# Designing a minibinder against an OmpR/PhoB-type domain

The target was an OmpR/PhoB-type domain-containing protein from a Desulfurellales bacterium. The site discussed here spans a helical face and the neighboring strands and loops.

Target sequence: MSKLYSEEDYLRVVRRCERLEEENAWLRSHLGTTTDEKRAMIRERLKIYAGEARMLMCLVHRAPRMVRTSALLLAAESEGQKKVVDVGMSRIRVALERSGGSRDMIVNLPKEGYRLTQAGLDLVRALVPDAFDGAEVRHAAA

Starting binder, 76 residues: MLTEFEKEVLRLAKKYGIDFSNYSEEEFSEFARIYKEVLEENGDADDLYDALDEEFDNGGADYELMYIYDELKEKL

Predicted complex (target, then binder):
Amino acid sequence: MSKLYSEEDYLRVVRRCERLEEENAWLRSHLGTTTDEKRAMIRERLKIYAGEARMLMCLVHRAPRMVRTSALLLAAESEGQKKVVDVGMSRIRVALERSGGSRDMIVNLPKEGYRLTQAGLDLVRALVPDAFDGAEVRHAAA
Amino acid sequence: MLTEFEKEVLRLAKKYGIDFSNYSEEEFSEFARIYKEVLEENGDADDLYDALDEEFDNGGADYELMYIYDELKEKL
Repeated sequence: MSKLYSEEDYLRVVRRCERLEEENAWLRSHLGTTTDEKRAMIRERLKIYAGEARMLMCLVHRAPRMVRTSALLLAAESEGQKKVVDVGMSRIRVALERSGGSRDMIVNLPKEGYRLTQAGLDLVRALVPDAFDGAEVRHAAA
Repeated sequence: MLTEFEKEVLRLAKKYGIDFSNYSEEEFSEFARIYKEVLEENGDADDLYDALDEEFDNGGADYELMYIYDELKEKL
């Protein structure tokens, strides 16, 4: 009878299972209601409104790629005025500048939308780690 | 070929996080022309917003345009 399994093979599987279990627990804890908690953390740390926090979460999710103005308007849960997005982006820029960032950390592509730069993403993660770190913890490159 | 005014608008756009890469050269030249006309007429930022919105549907840039406008007015 040949060897069934090496101790190294067994331990590798066990460690993989532990990592997957941790990832599953993290994902379950972030389903549904944790979005409201993330928004509250962002609001408190950056002193911005809930609509602006929702838009910032969209920017972080897509960073450094652009988010269209129409998507940001939906995220803001406002009554369909594009100016709400522009005002909100200005307020987020002020909040980031106040926190040691710069105005060019959010970039407007006119007629298109907005994006958060890598530098802006790094700052936001440092300012509100509990709201954003979980989205990328232990993520393997594809 | 960019005019001196157009170069200054682009320099300030970088400072304030406005990226015109999606504009053609003709679109940017028309934007800059309108911007200059409002400045020469002593228009305020609301006049600039109205002129650009009517012409370009300028989607999300109007607050940072006001900062660029203020800096250009101070230089002129």

On the target, the helical face includes K82, K83, D86, V87, S90 and R93, while the strands and loops supply R103 and the stretch from N108 to Y114. All structures and binding effects below came from computation, not experiment. Every change was made to the binder, starting from the best design so far.

## The binder's first loop and helix 4

The starting binder had no reliable pose on the target, so its residues had no known partners. The first design combined K15->R in helix 1, D19->E in the following loop and Y63->F in helix 4. Computed binding went down. These conservative swaps left the pose uncertain, and the starting binder was kept.

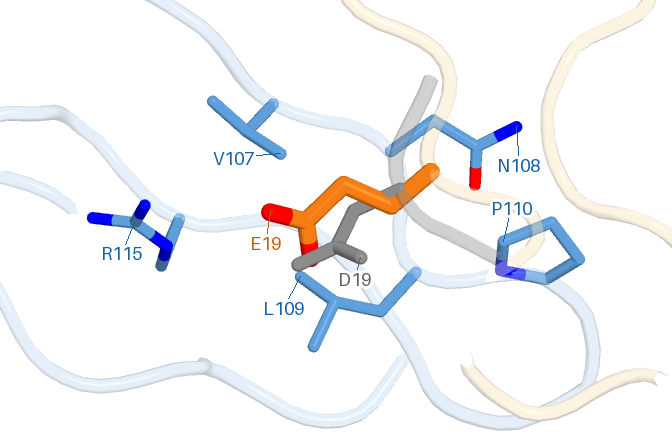
D19->E near target N108, L109 and P110, with the old side chain gray, the new one orange and target residues blue. Each close-up shows one of several predicted models, with close polar atoms joined by dashes; some don't hold up in repeat predictions, and the text doesn't count them.

Next came G17->L in the first loop, E27->Q in helix 2 and Y63->V. The set was predicted to diminish binding. Leucine restricts a backbone more than glycine does, but without a dependable pose that was only a possible cause.

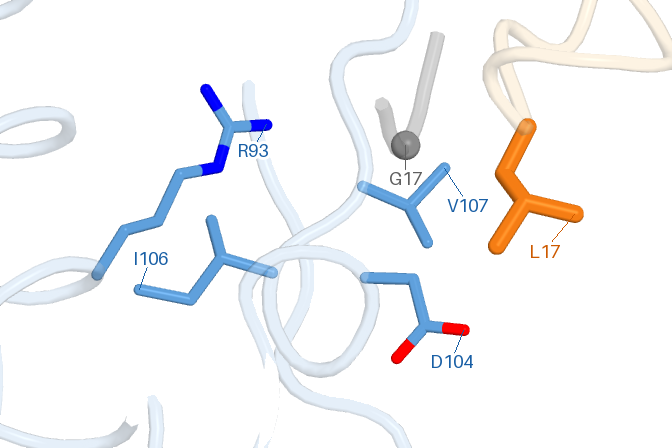
G17->L with target R93, D104, I106 and V107.

D19->L and E27->S removed negative charges, alongside N58->I in the loop before helix 4. Together they were expected to hurt, and no credible interface emerged to show why.

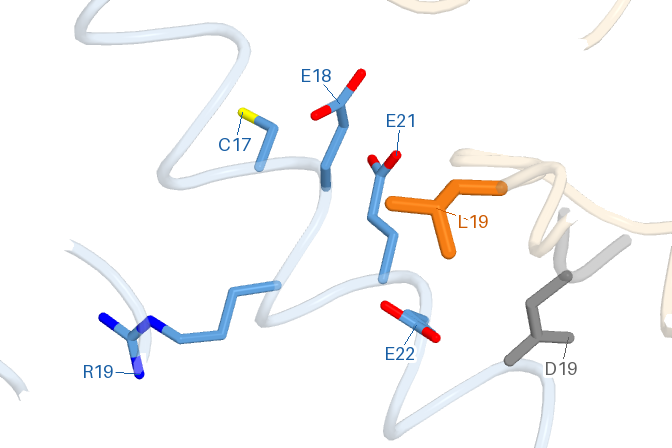
D19->L, with the old binder overlaid on the new pose, near target E18, R19, E21 and E22.

Another design paired the loop changes D19->N and G59->R with E64->P in helix 4. Computed binding fell, and the placement stayed unresolved. Proline may have disturbed the helix.

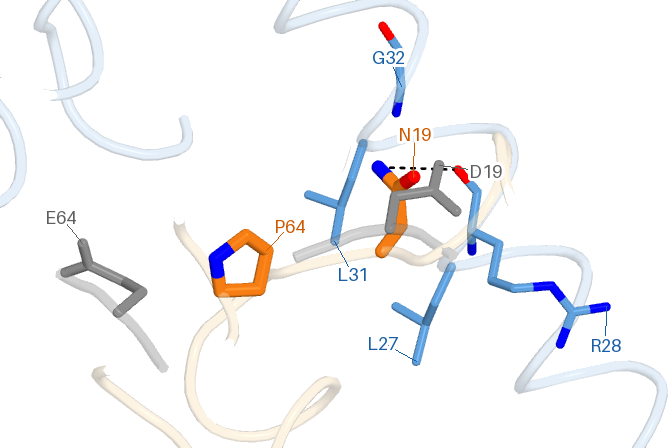
D19->N and E64->P, with the old binder overlaid on the new pose, near target L27, R28 and L31.

K15->A and Y16->N trimmed the end of helix 1, while F20->Y added a hydroxyl in the loop. This combination was predicted to diminish binding, with no trustworthy contacts to explain it.

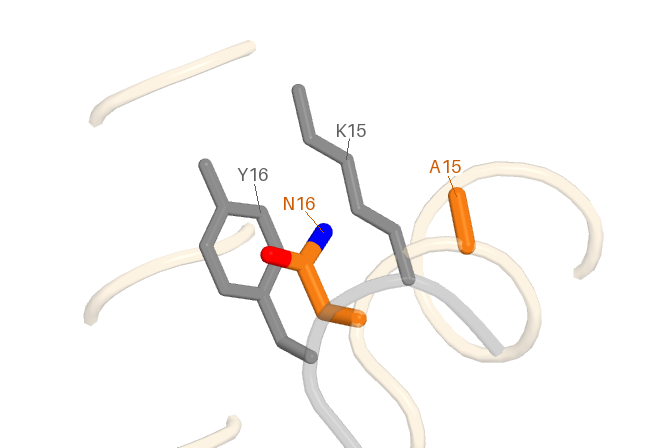
Y16->N and K15->A, with the old binder overlaid on the new pose and no target residue close enough to draw.

Around the start of helix 4, A61->D, Y63->F and E64->M moved an acid into the loop and made the helix greasier. They were expected to hurt. The binder still lacked a settled position.

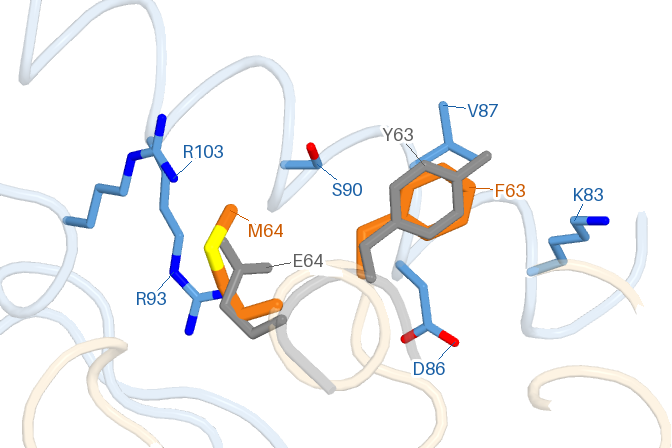
Y63->F and E64->M with target D86, V87, S90, R93 and R103.

Y23->V shrank a loop residue, while E27->Y and E64->W replaced acids with aromatics. Computed binding dropped. Losing negative charge could be costly near a basic site, though the pose was too uncertain to say.

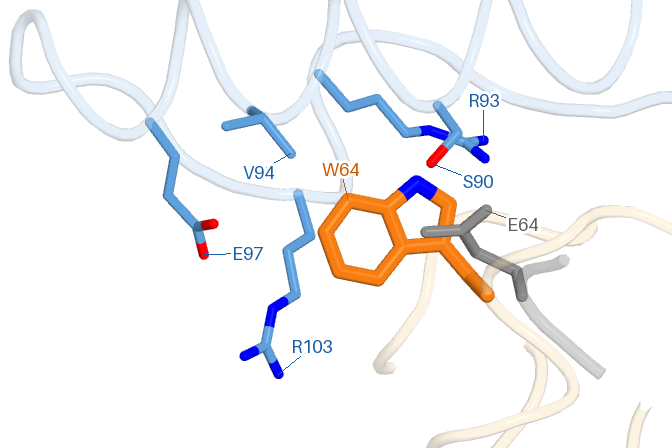
E64->W with target S90, R93, E97 and R103.

Still on the unplaced starting binder, Y23->F removed a hydroxyl, A61->P stiffened a loop and E64->D shortened an acid. The trio was predicted to boost binding, and it became the best design so far.

A defined pose now appeared. Binder F23 rested against target P110 and K111, and P61 only grazed target D86. Binder D64 formed salt bridges to target R93 and R103, and both packed against and hydrogen-bonded to S90. A short acid between arginines and a ring against proline are plausible reasons for the gain, but no change was tested alone.

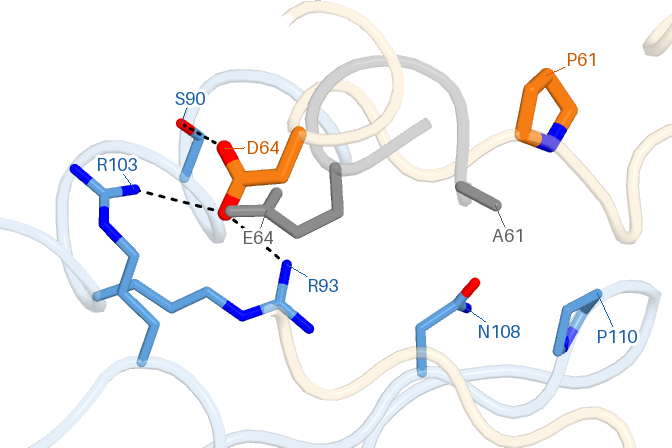
E64->D and A61->P with target S90, R93, R103, N108 and P110.

## The target's basic residues and P110 loop

In that design, binder E27 paired with target K111, D62 paired with R93 and touched N108, and Y67 lay against R103. The changes E27->W, D62->W and Y67->E altered all three. Computed binding went down sharply, and the pose became unreliable. The new glutamate probably could not make up for trading the salt-bridging acids for bulky rings.

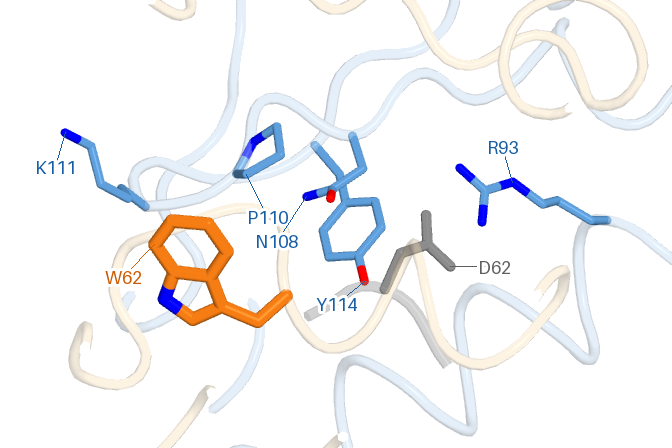
D62->W, overlaid on the earlier pose, with target R93, N108, P110, K111 and Y114.

F20->V shrank a ring that contacted target P110. It came with D62->P, at the acid facing R93, and Y67->F, at the ring on R103. These were expected to hurt. No firm pose remained, perhaps because proline cannot form a salt bridge and valine covers less surface than phenylalanine.

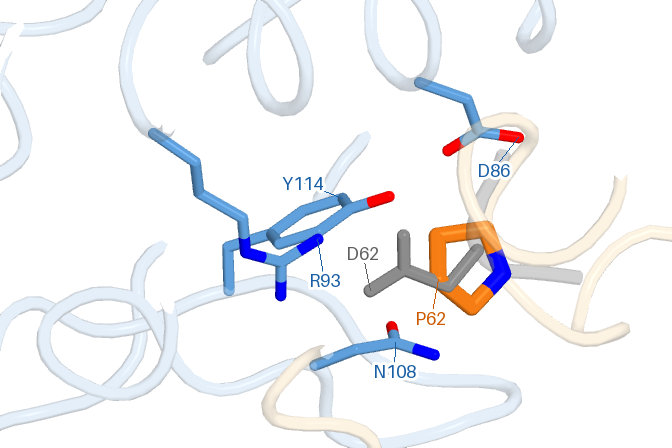
D62->P with target D86, R93, N108 and Y114.

The next changes were D19->I, N22->S and F56->S. Binder D19 had made a backbone-to-backbone hydrogen bond with target N108. N22 had hydrogen-bonded to E112 and the P110 backbone, and F56 in helix 3 had leaned on K111. The design was predicted to diminish binding, and its placement was uncertain. Serine may have been too short to replace either the amide or the ring.

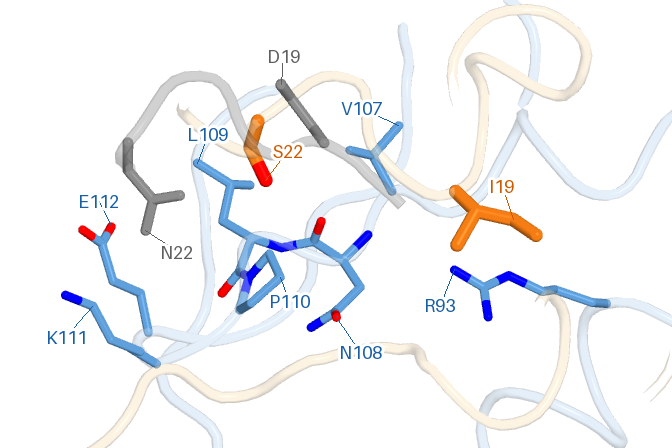
D19->I and N22->S, overlaid on the earlier pose, with target N108, P110, K111 and E112.

I18->L, F23->M and E27->F reworked the patch where binder I18 touched target P110, F23 touched P110 and K111, and E27 paired with K111. Computed binding fell steeply, with no dependable pose. All the replacements were hydrophobic, which suggests that grease alone could not substitute for shape and charge.

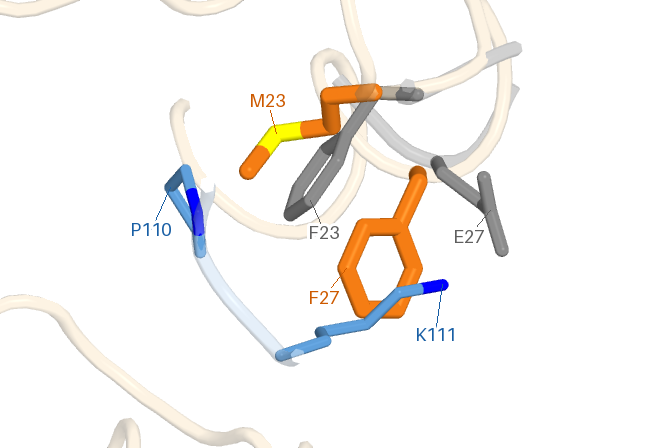
F23->M and E27->F, overlaid on the earlier pose, with target P110 and K111.

F20->L, E27->Q and D46->E looked milder. Binder F20 had sat on target P110, while E27 and D46 (helix 3) had formed salt bridges to K111 and K83, respectively. The set was expected to hurt a great deal, and the pose was lost. Glutamine keeps glutamate's shape without its charge, so the K111 pairing may have mattered, though the other changes could share the blame.

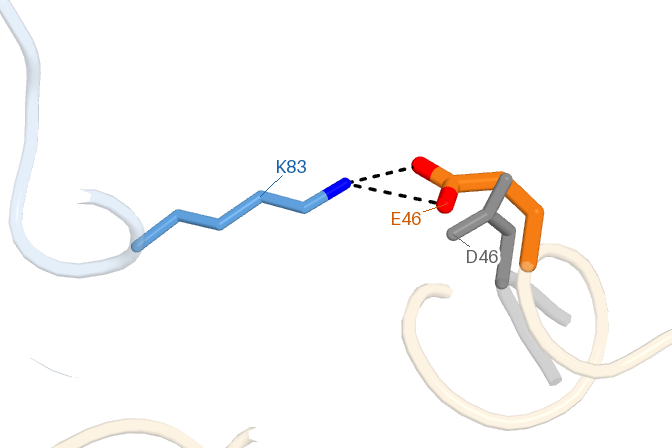
D46->E with target K83.

## Behind the interface

F31->V in helix 2, L65->S in helix 4 and L76->Q at the C-terminus replaced hydrophobic residues that had no consistent contact with the target. Computed binding went up substantially, making this the best design so far.

The new residues made no lasting target contact either. Elsewhere, binder D62 gained a hydrogen bond to target Y114. The D46 salt bridge to K83, the packing of Y49 on D86 and the D64 hydrogen bond to S90 all disappeared. The binder's helices may have settled differently, but these contacts did not account for so large a gain.

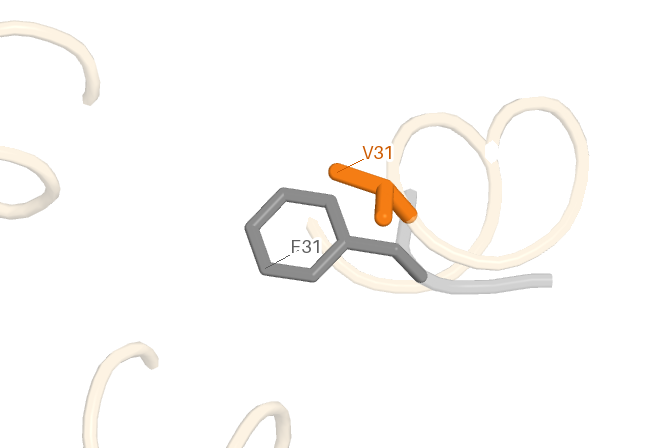
F31->V, with no target residue close enough to draw.

## The binder loops around N108 and P110

On this new background came G17->S, N22->L and P61->F. The backbone of binder G17 had hydrogen-bonded to target R93 and N108, N22 had bonded to P110 and E112, and P61 now lay against P110. The changes were predicted to diminish binding strongly, and no reliable pose survived. Leucine cannot make asparagine's side-chain hydrogen bonds, and the other swaps may have reshaped the loops.

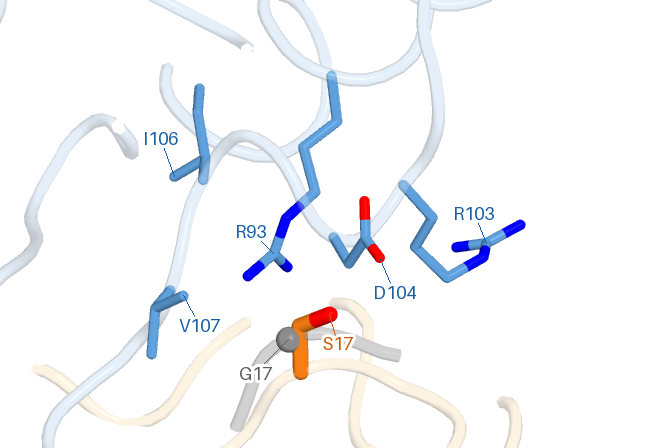
G17->S with target R93, R103, D104, I106 and V107.

F23->L and P61->R replaced residues resting on target P110, while D64->P replaced the acid bridging R93 and R103. This was expected to hurt badly. The pose became indefinite, plausibly because the design removed an acid and added a positive charge beside an already basic surface.

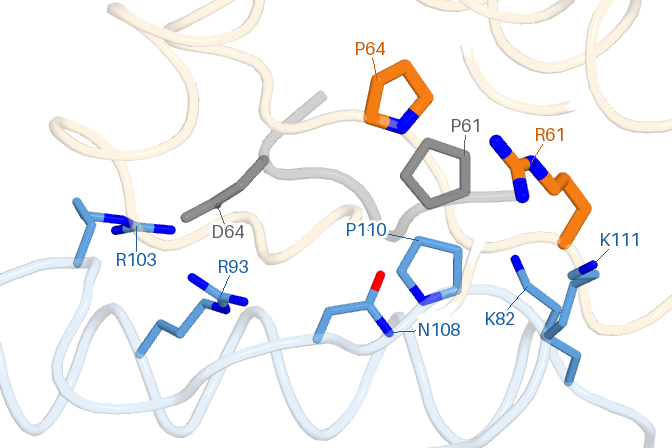
P61->R and D64->P, overlaid on the earlier pose, with target K82, R93, R103, P110 and K111.

F23->V, E27->D and Y67->I shortened the side chains that had met target P110 and K111, K111 alone, and R103, respectively. Computed binding dropped a long way, again without a credible pose. Aspartate kept the charge but may have lacked the reach, and branched side chains lack the flat faces of the rings they replaced.

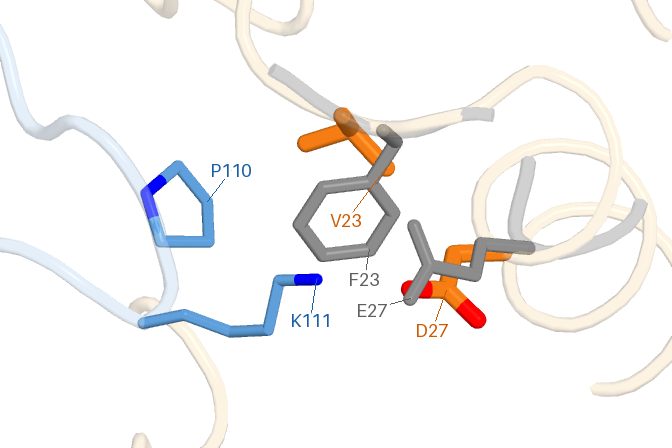
F23->V and E27->D, overlaid on the earlier pose, with target P110 and K111.

## What this target wants from a binder

The best design overall carried Y23->F, A61->P and E64->D, plus F31->V, L65->S and L76->Q. Its predicted binding was far above the start's, with a confidently modelled interface.

Final binder: MLTEFEKEVLRLAKKYGIDFSNFSEEEFSEVARIYKEVLEENGDADDLYDALDEEFDNGGPDYDSMYIYDELKEKQ

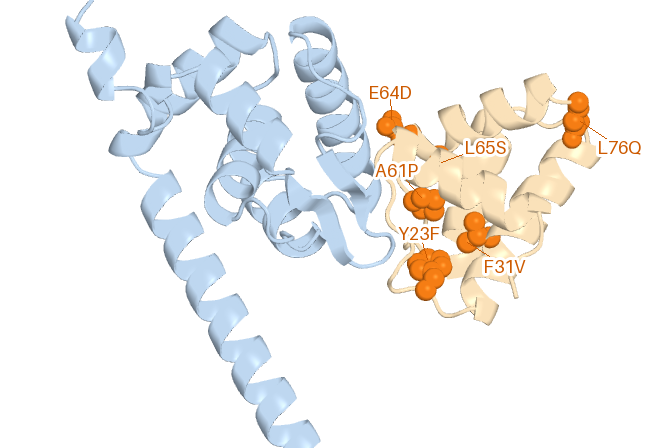
The whole final complex, with the target pale blue, the binder pale orange and side chains that differ from the start as orange spheres.

The predictions favored acids facing the target's basic residues: binder D62 at R93, D64 at R93 and R103, E27 at K111 and D53 at K82. They also favored a nonpolar cradle of binder I18, F20, F23 and P61 around target P110. Binder tyrosines added to the interface, with Y16 and Y67 against R103, Y63 against D86 and V87, and Y49 hydrogen-bonded to D86.

Polar contacts held the loops in the model. The backbones of binder G17, D19 and D62 bonded to target N108, and that of G59 to K111. Binder N22 reached E112 and the P110 backbone, and D62 reached Y114.

Because changes always came in groups, the case for any single position is indirect. Still, the predictions argued against removing or shortening the final design's acids at 27, 62 and 64, replacing the rings at 20, 23 and 67 with aliphatic side chains, or disturbing G17, N22 and P61. They also favored looking beyond the contact surface, where changes brought the largest computed gain.